# Fitting a minibinder to a Thermoplasmata acyltransferase

This site on a Thermoplasmata acyltransferase mixes exposed strand backbone and greasy side chains with histidines and charged loop residues. A binder has to cover the nonpolar parts without stranding polar groups away from water.

Target sequence: MDPCLTEIGSNCTIGLYSVIYCHIHDYEKGTISMDPVKIGNNVVIGAGAYIMPGVVVEDNVKIAAGAVVTKSQILKKGKTYAGIPAREIKAKKKIR

The starting design was an 84-residue minibinder: SSIVFNVGGVRMRVELKNAPSPARILRRGRRALERHYERNRGEYEALSGMERAYRLIHAAARIYSALVRGTKARMRFHAEPPPQ

Computed backbone of the complex, before any changes:
């Protein structure tokens, strides 16, 4: 049985116990959908993160540990995402 | 753009977004999947409807991935097996 179709770019770090899902089974209707996942270059995925079907992770994205990236979400180049559901976060200002 | 067609009693739906010439890619992929099914008919006919749908959606994914390689296209696949 073939694995989920996931394209992953160069120089990526994927933390332990992270999971990528591409399939959705509708057991009531007996149908199957597959939304391939794309992960760009220089992506960091923290430990225990979950990536749902159809997600696109653009280049230089950081995904915090334990984040849940919901179905078909597009994570924009160079941004950091955290939480459940995953949301863009900003760098904190320096403390004087 | 999308196409709906039947292969081996399974109703297939393939969507393409951001593809160049999406109608041509959709038709070319349909023909390739139909040929794949015919080359492997015996194996497919031994499967349950759900198993057949599962195998066909993976074959479609491989075929269309090759056709859209190097483009910004996004794909979505849906398969509905025949009634029991």
């Amino acid at each position: 049985m073939d694995p989920c179709l996931t394209e992953i770019g160069s120089n990526c770090t994927i933390g332990l116990y992270s999971v990528i899902y591409c399939h959705i089974h509708d057991y009531e209707k007996g149908t199957i959908s597959m939304d391939p996942v794309k992960i760009g270059n220089n992506v960091v995925i923290g430990a225990g993160a979950y990536i749902m079907p159809g997600v696109v992770v653009e280049d230089n994205v950081k995904i915090a540990a334990g984040a849940v990236v919901t179905k078909s979400q597009i994570l924009k180049k160079g941004k950091t995402y955290a939480g459940i559901p995953a949301r863009e976060i900003k760098a904190k200002k320096k403390i004087r | 753009s999308s196409i709906v067609f039947n292969v081996g009693g399974v109703r297939m739906r393939v969507e393409l977004k951001n593809a160049p010439s999406p109608a041509r890619i959709l038709r070319r992929g349909r023909r390739a999947l139909e040929r794949h099914y015919e080359r492997n008919r015996g194996e497919y006919e031994a499967l349950s409807g759900m198993e057949r749908a599962y195998r066909l959606i993976h074959a479609a994914a491989r075929i269309y991935s090759a056709l859209v390689r190097g483009t910004k296209a996004r794909m979505r696949f849906h398969a509905e097996p025949p009634p029991q």

All structures and binding outcomes here were computed, and none was checked by experiment. Each trial made one mutation in the parent, meaning the best design up to that point.

## 1. Arg74Tyr

On the binder's third strand, Arg74 hydrogen-bonded to the backbone of target Gly54 and leaned on Val56. Tyrosine was predicted to diminish binding. No reliable complex emerged, perhaps because a rigid ring could not match arginine's flexible reach toward the target backbone.

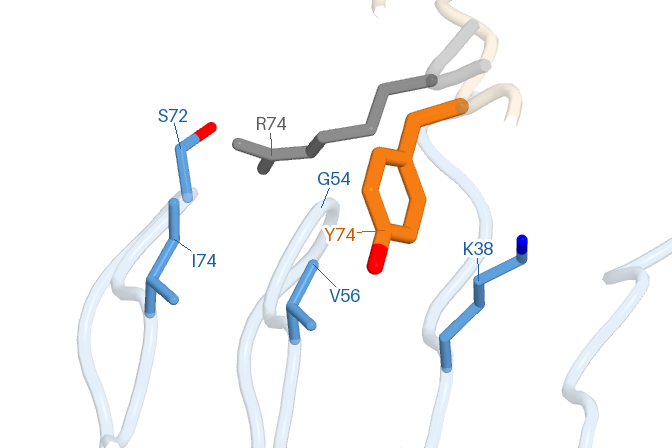
Arg74Tyr near target Lys38, Gly54 and Val56, with the old side chain gray, the new one orange and target residues blue. The close-ups each come from a single predicted structure, whose polar contacts are dashed; the text goes by what most predictions agree on, which may be fewer bonds.

## 2. Ile57Pro

Ile57, in the binder's second helix, rested on target Ile32, Ser33 and Met34. The proline variant scored below the parent and had no convincing docked position. Proline offers less nonpolar reach and lacks the backbone NH a helix needs, so both packing and shape may have suffered.

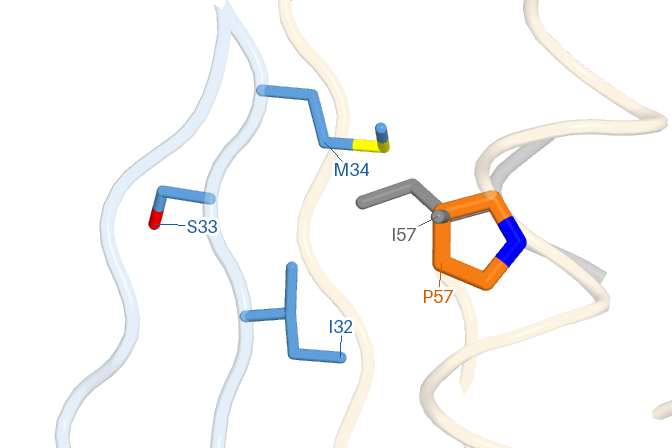
Ile57Pro beside target Ile32, Ser33 and Met34.

## 3. His58Asp

The next helix residue, His58, touched target Asp2, His23 and Met34 and hydrogen-bonded to His23. With aspartate, predicted affinity rose sharply, and this design became the parent.

Asp58 kept the His23 bond and packed on target Pro3. Binder Ser65 gained a hydrogen bond to target Thr6, Met50 replaced Tyr54 against target His25, and Ala61 left target Leu5. A compact carboxylate may be a better partner for His23 while letting the helix settle differently.

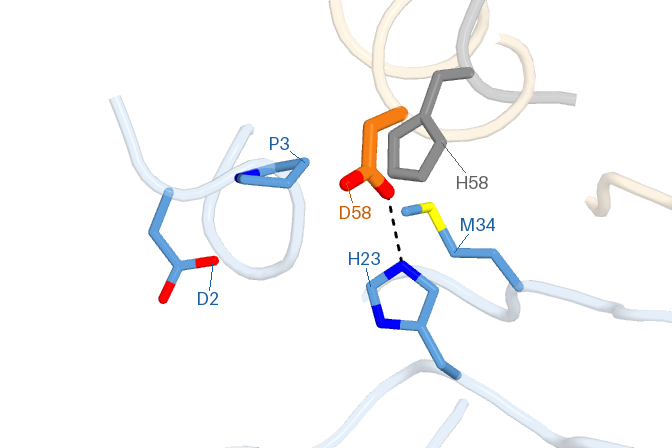
His58Asp among target Asp2, Pro3, His23 and Met34.

## 4. Ile57Lys

Binder Ile57, which covered the target's Ile32–Met34 stretch, was changed to lysine. The result was a far poorer predicted binder, with no dependable pose. Burying a charge against greasy side chains is costly, and like proline, lysine probably failed to replace isoleucine's packing.

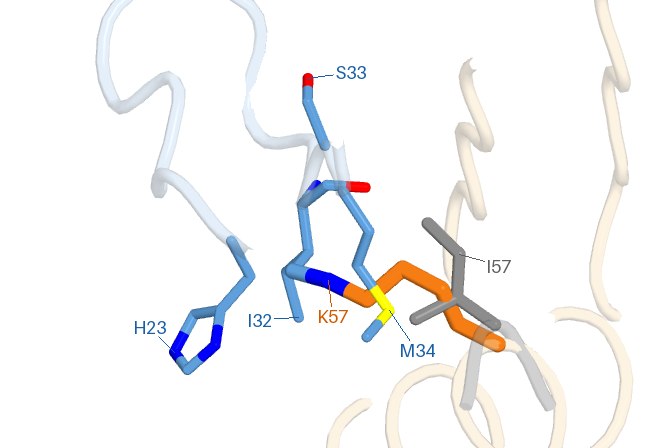
Ile57Lys with target His23, Ile32, Ser33 and Met34.

## 5. Ala79Leu

Ala79, on the binder's third strand, made a backbone-to-backbone hydrogen bond with target Ile32. Predicted affinity fell steeply with leucine, and the complex could not be modelled with confidence. Leucine has the same backbone groups, so its bulk may have kept the strands from pairing.

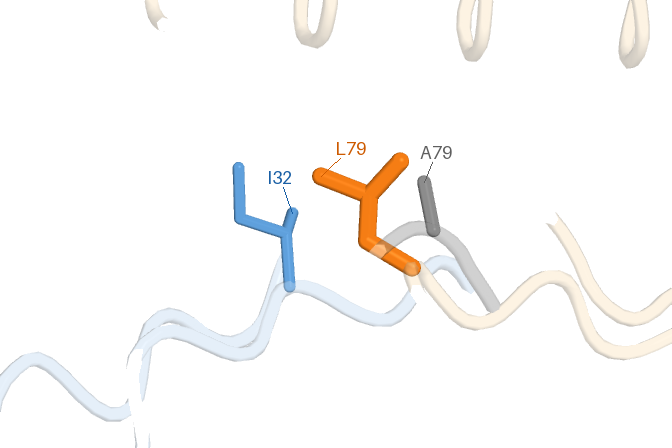
Ala79Leu next to target Ile32.

## 6. Ser65Asp

Ser65, in the binder's second helix, packed against target Thr6 and hydrogen-bonded to it. Aspartate was predicted to diminish binding. Those contacts disappeared and the new carboxylate sat near target Glu7, suggesting that a useful interaction had been traded for repulsion.

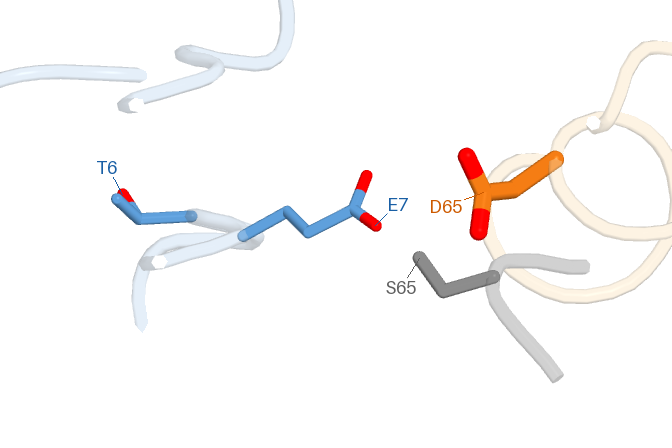
Ser65Asp near target Thr6 and Glu7.

## 7. Met75Leu

Met75, on the binder's third strand, only grazed target Thr6 and Pro36. The leucine variant scored about level with the parent, so methionine stayed. Leu75 brushed Pro36 alone, and with so little contact, exchanging similar nonpolar residues apparently mattered little.

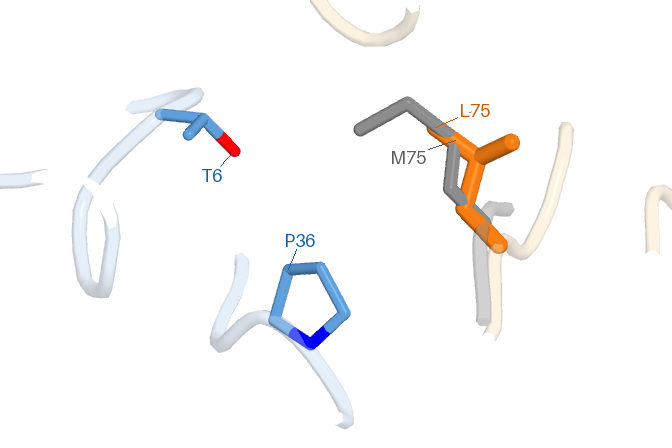
Met75Leu near target Thr6 and Pro36.

## 8. Phe77Arg

Binder Phe77 paired its backbone with target Met34 and laid its ring against Met34 and Pro36. Arginine scored far below the parent, leaving no trustworthy binding geometry. A flexible, charged side chain was probably a poor cover for that nonpolar patch.

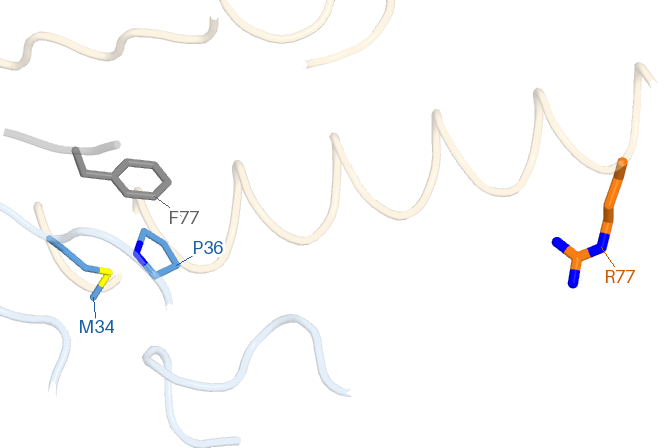
Phe77Arg laid onto the parent's pose, with target Met34 and Pro36.

## 9. Phe77His

Histidine then replaced the same ring over target Met34 and Pro36. It made a much poorer predicted binder, again without a credible pose. Aromatic character alone seemed insufficient, since imidazole is smaller and more polar than a phenyl ring.

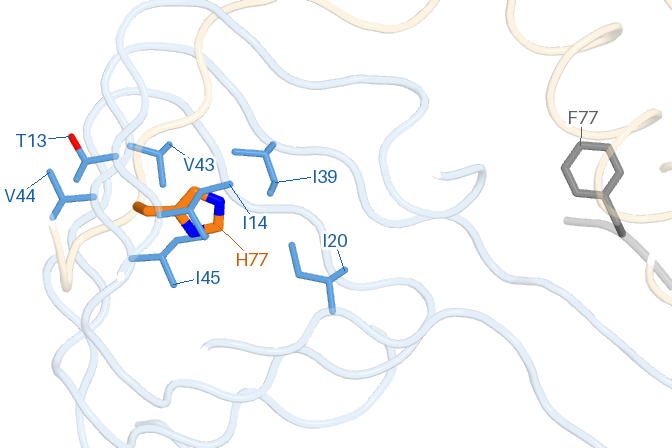
Phe77His laid onto the parent's pose, with target residues including Thr13, Ile14, Ile20 and Val43.

## 10. Arg69Lys

Arg69, in a binder loop, had no lasting contact with the target. Predicted affinity was essentially unchanged with lysine, and the mutation was not kept. Lys69 also made no stable contact and preserved the charge, although elsewhere binder Tyr54 took over from Met50 against target His25.

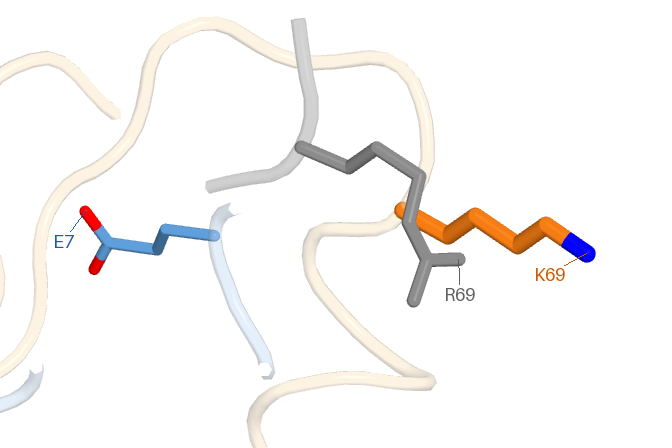
Arg69Lys with target Glu7.

## 11. Arg74Gln

In this parent, binder Arg74 hydrogen-bonded to the backbone of target Pro36. Glutamine scored below it. Gln74 packed on target Val56 without that bond, while binder Ala73 gained a backbone bond to target Lys38. Together with the tyrosine result, this suggested that the position benefits from a long, charged donor that can reach backbone carbonyls.

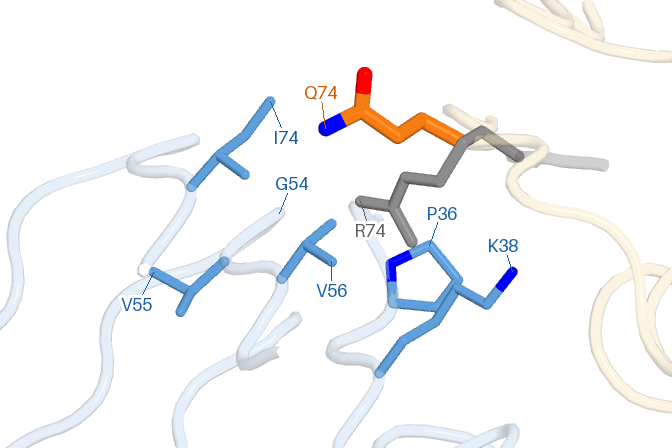
Arg74Gln among target Pro36, Lys38, Gly54 and Val56.

## 12. Arg76His

Arg76, on the binder's third strand, lay against target Asp35 and formed a salt bridge with it. Histidine was predicted to boost binding and was carried forward.

His76 packed on Asp35 and hydrogen-bonded to it. Binder Ala73 gained a backbone bond to target Lys38 and Met75 packed on target Pro36, while the Ser65 bond to target Thr6 and the His78 bond to target Ser33 were lost. The shorter side chain may have seated this end of the strand better.

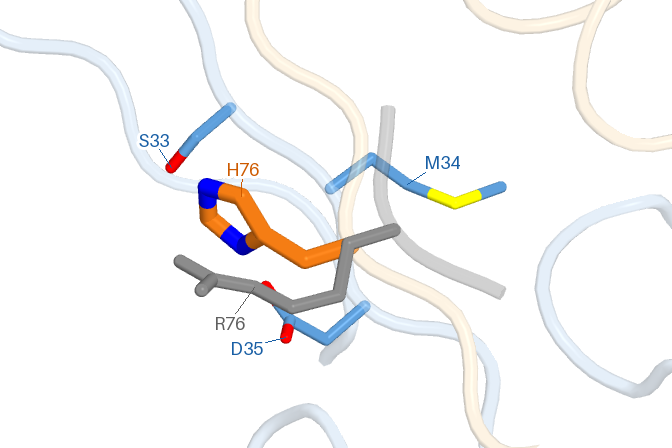
Arg76His beside target Ser33, Met34 and Asp35.

## 13. Ala53Met

Ala53, in the binder's second helix, scarcely reached target Ile32. Methionine gave a better predicted binder, which became the parent. Met53 packed on target Thr31 and Ile32, plausibly filling space that alanine had left open. Elsewhere, binder Thr71 gained a backbone bond to target Lys38, and Tyr54 lost contact with target His23.

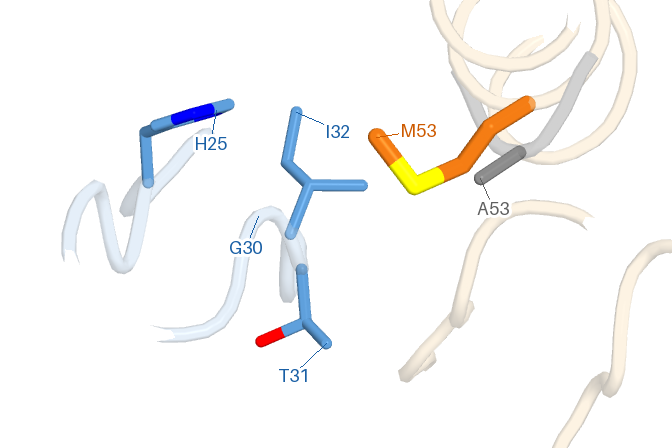
Ala53Met with target His25, Gly30, Thr31 and Ile32.

## 14. Pro81Tyr

Pro81, in the loop after the binder's third strand, rested on target Gly30. Predicted affinity fell with tyrosine. Tyr81 made a backbone hydrogen bond to Gly30, but binder Met50, Met53 and Tyr54 shifted their contacts, and Thr71 lost its bond to target Lys38. Those changes, or the loss of proline's rigidity, may have outweighed the new bond.

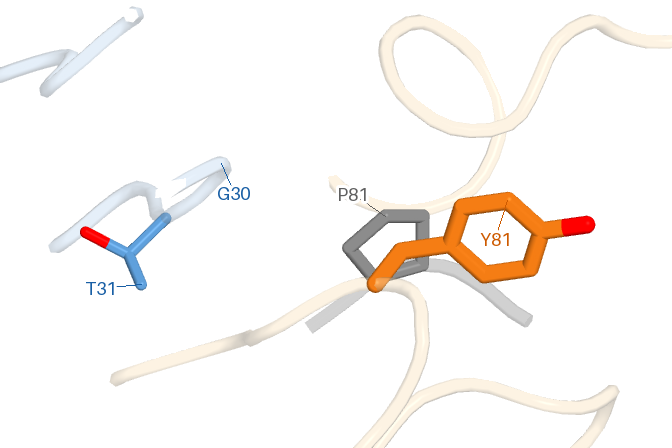
Pro81Tyr beside target Gly30 and Thr31.

## 15. His76Arg

Binder His76, hydrogen-bonded to target Asp35, was returned to arginine with Met53 now present. The variant scored below the parent. The salt bridge came back, as did the His78 bond to target Ser33, but binder Arg74 lost its contacts with target Ser72 and Ile74. Histidine was thus favored in both backgrounds, possibly because it let neighboring residues fit better.

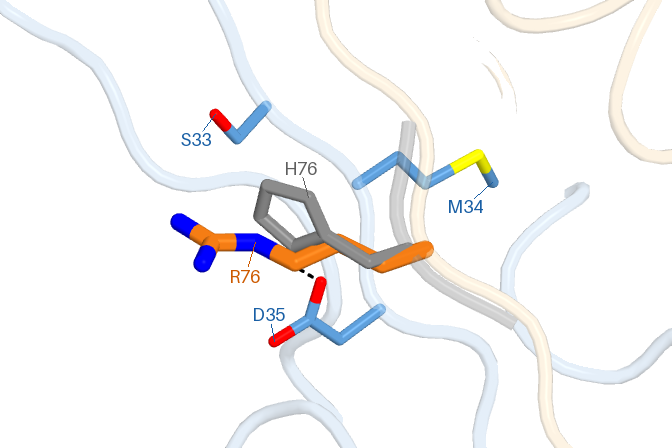
His76Arg beside target Ser33, Met34 and Asp35.

## 16. Asp58Thr

Binder Asp58 packed on target Pro3 and hydrogen-bonded to His23. Threonine was predicted to diminish binding greatly. Thr58 only skimmed target Asp2, Pro3, His23 and Met34. Binder Met53 came off target Thr31 and Ile32, and Arg62 off Pro3, although Met50 reached Ile32. Since histidine had bonded to His23 yet also trailed aspartate, the carboxylate's charge and shape probably mattered beyond the bond itself.

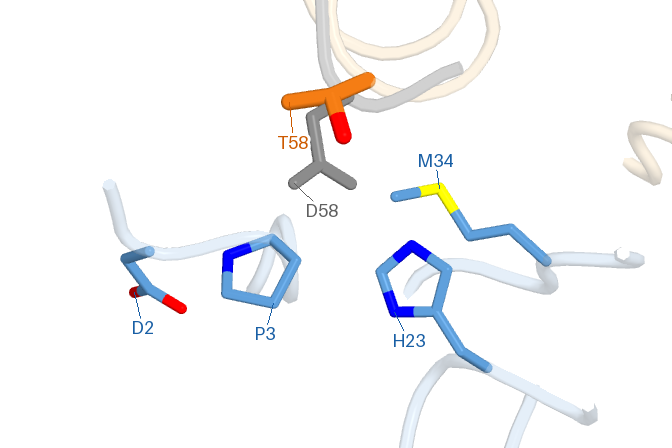
Asp58Thr among target Asp2, Pro3, His23 and Met34.

## 17. Phe77Asn

Binder Phe77, still covering target Met34 and Pro36, was changed to asparagine. Predicted affinity dropped a long way, and no well-defined complex was found. Like arginine and histidine, the small amide presumably could not supply the broad nonpolar face this patch favors.

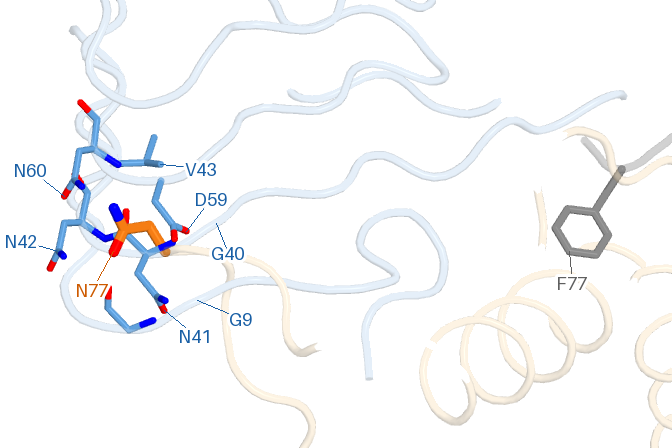
Phe77Asn laid onto the parent's pose, with target residues including Gly9, Ser10, Asn41 and Asn42.

## The resulting design

The best design came from trial 13 and carried Ala53Met, His58Asp and Arg76His. It was a far better predicted binder than the start, with a confidently modelled interface.

Final sequence: SSIVFNVGGVRMRVELKNAPSPARILRRGRRALERHYERNRGEYEALSGMERMYRLIDAAARIYSALVRGTKARMHFHAEPPPQ

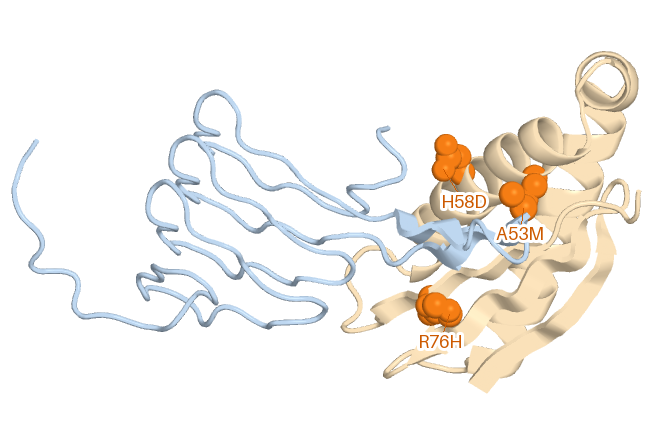
The whole final complex, with the target pale blue, the binder pale orange and side chains that differ from the start as orange spheres.

## What this target wants

The predictions favor a binder that pairs a strand with the backbone of target Ile32 and Met34 and covers their side chains with nonpolar residues. On that strand, they favor a small residue at binder position 79 and a large hydrophobic ring at 77, over target Met34 and Pro36. From the helix, Ile57 and Met53 extend the cover across target Thr31 to Met34.

Around this core, the preferred polar partners were binder Asp58 for target His23, His76 for target Asp35 and Arg74 for the target's loop backbone. Conservative swaps at binder positions 69 and 75 made little difference.

The models argue against charge or proline at binder position 57, polar residues at 77, bulk at 79 and an acid at 65, near target Glu7. An added salt bridge at 76 or backbone bond at 81 came with lower predicted affinity, so each new contact has to be weighed against what its neighbors lose.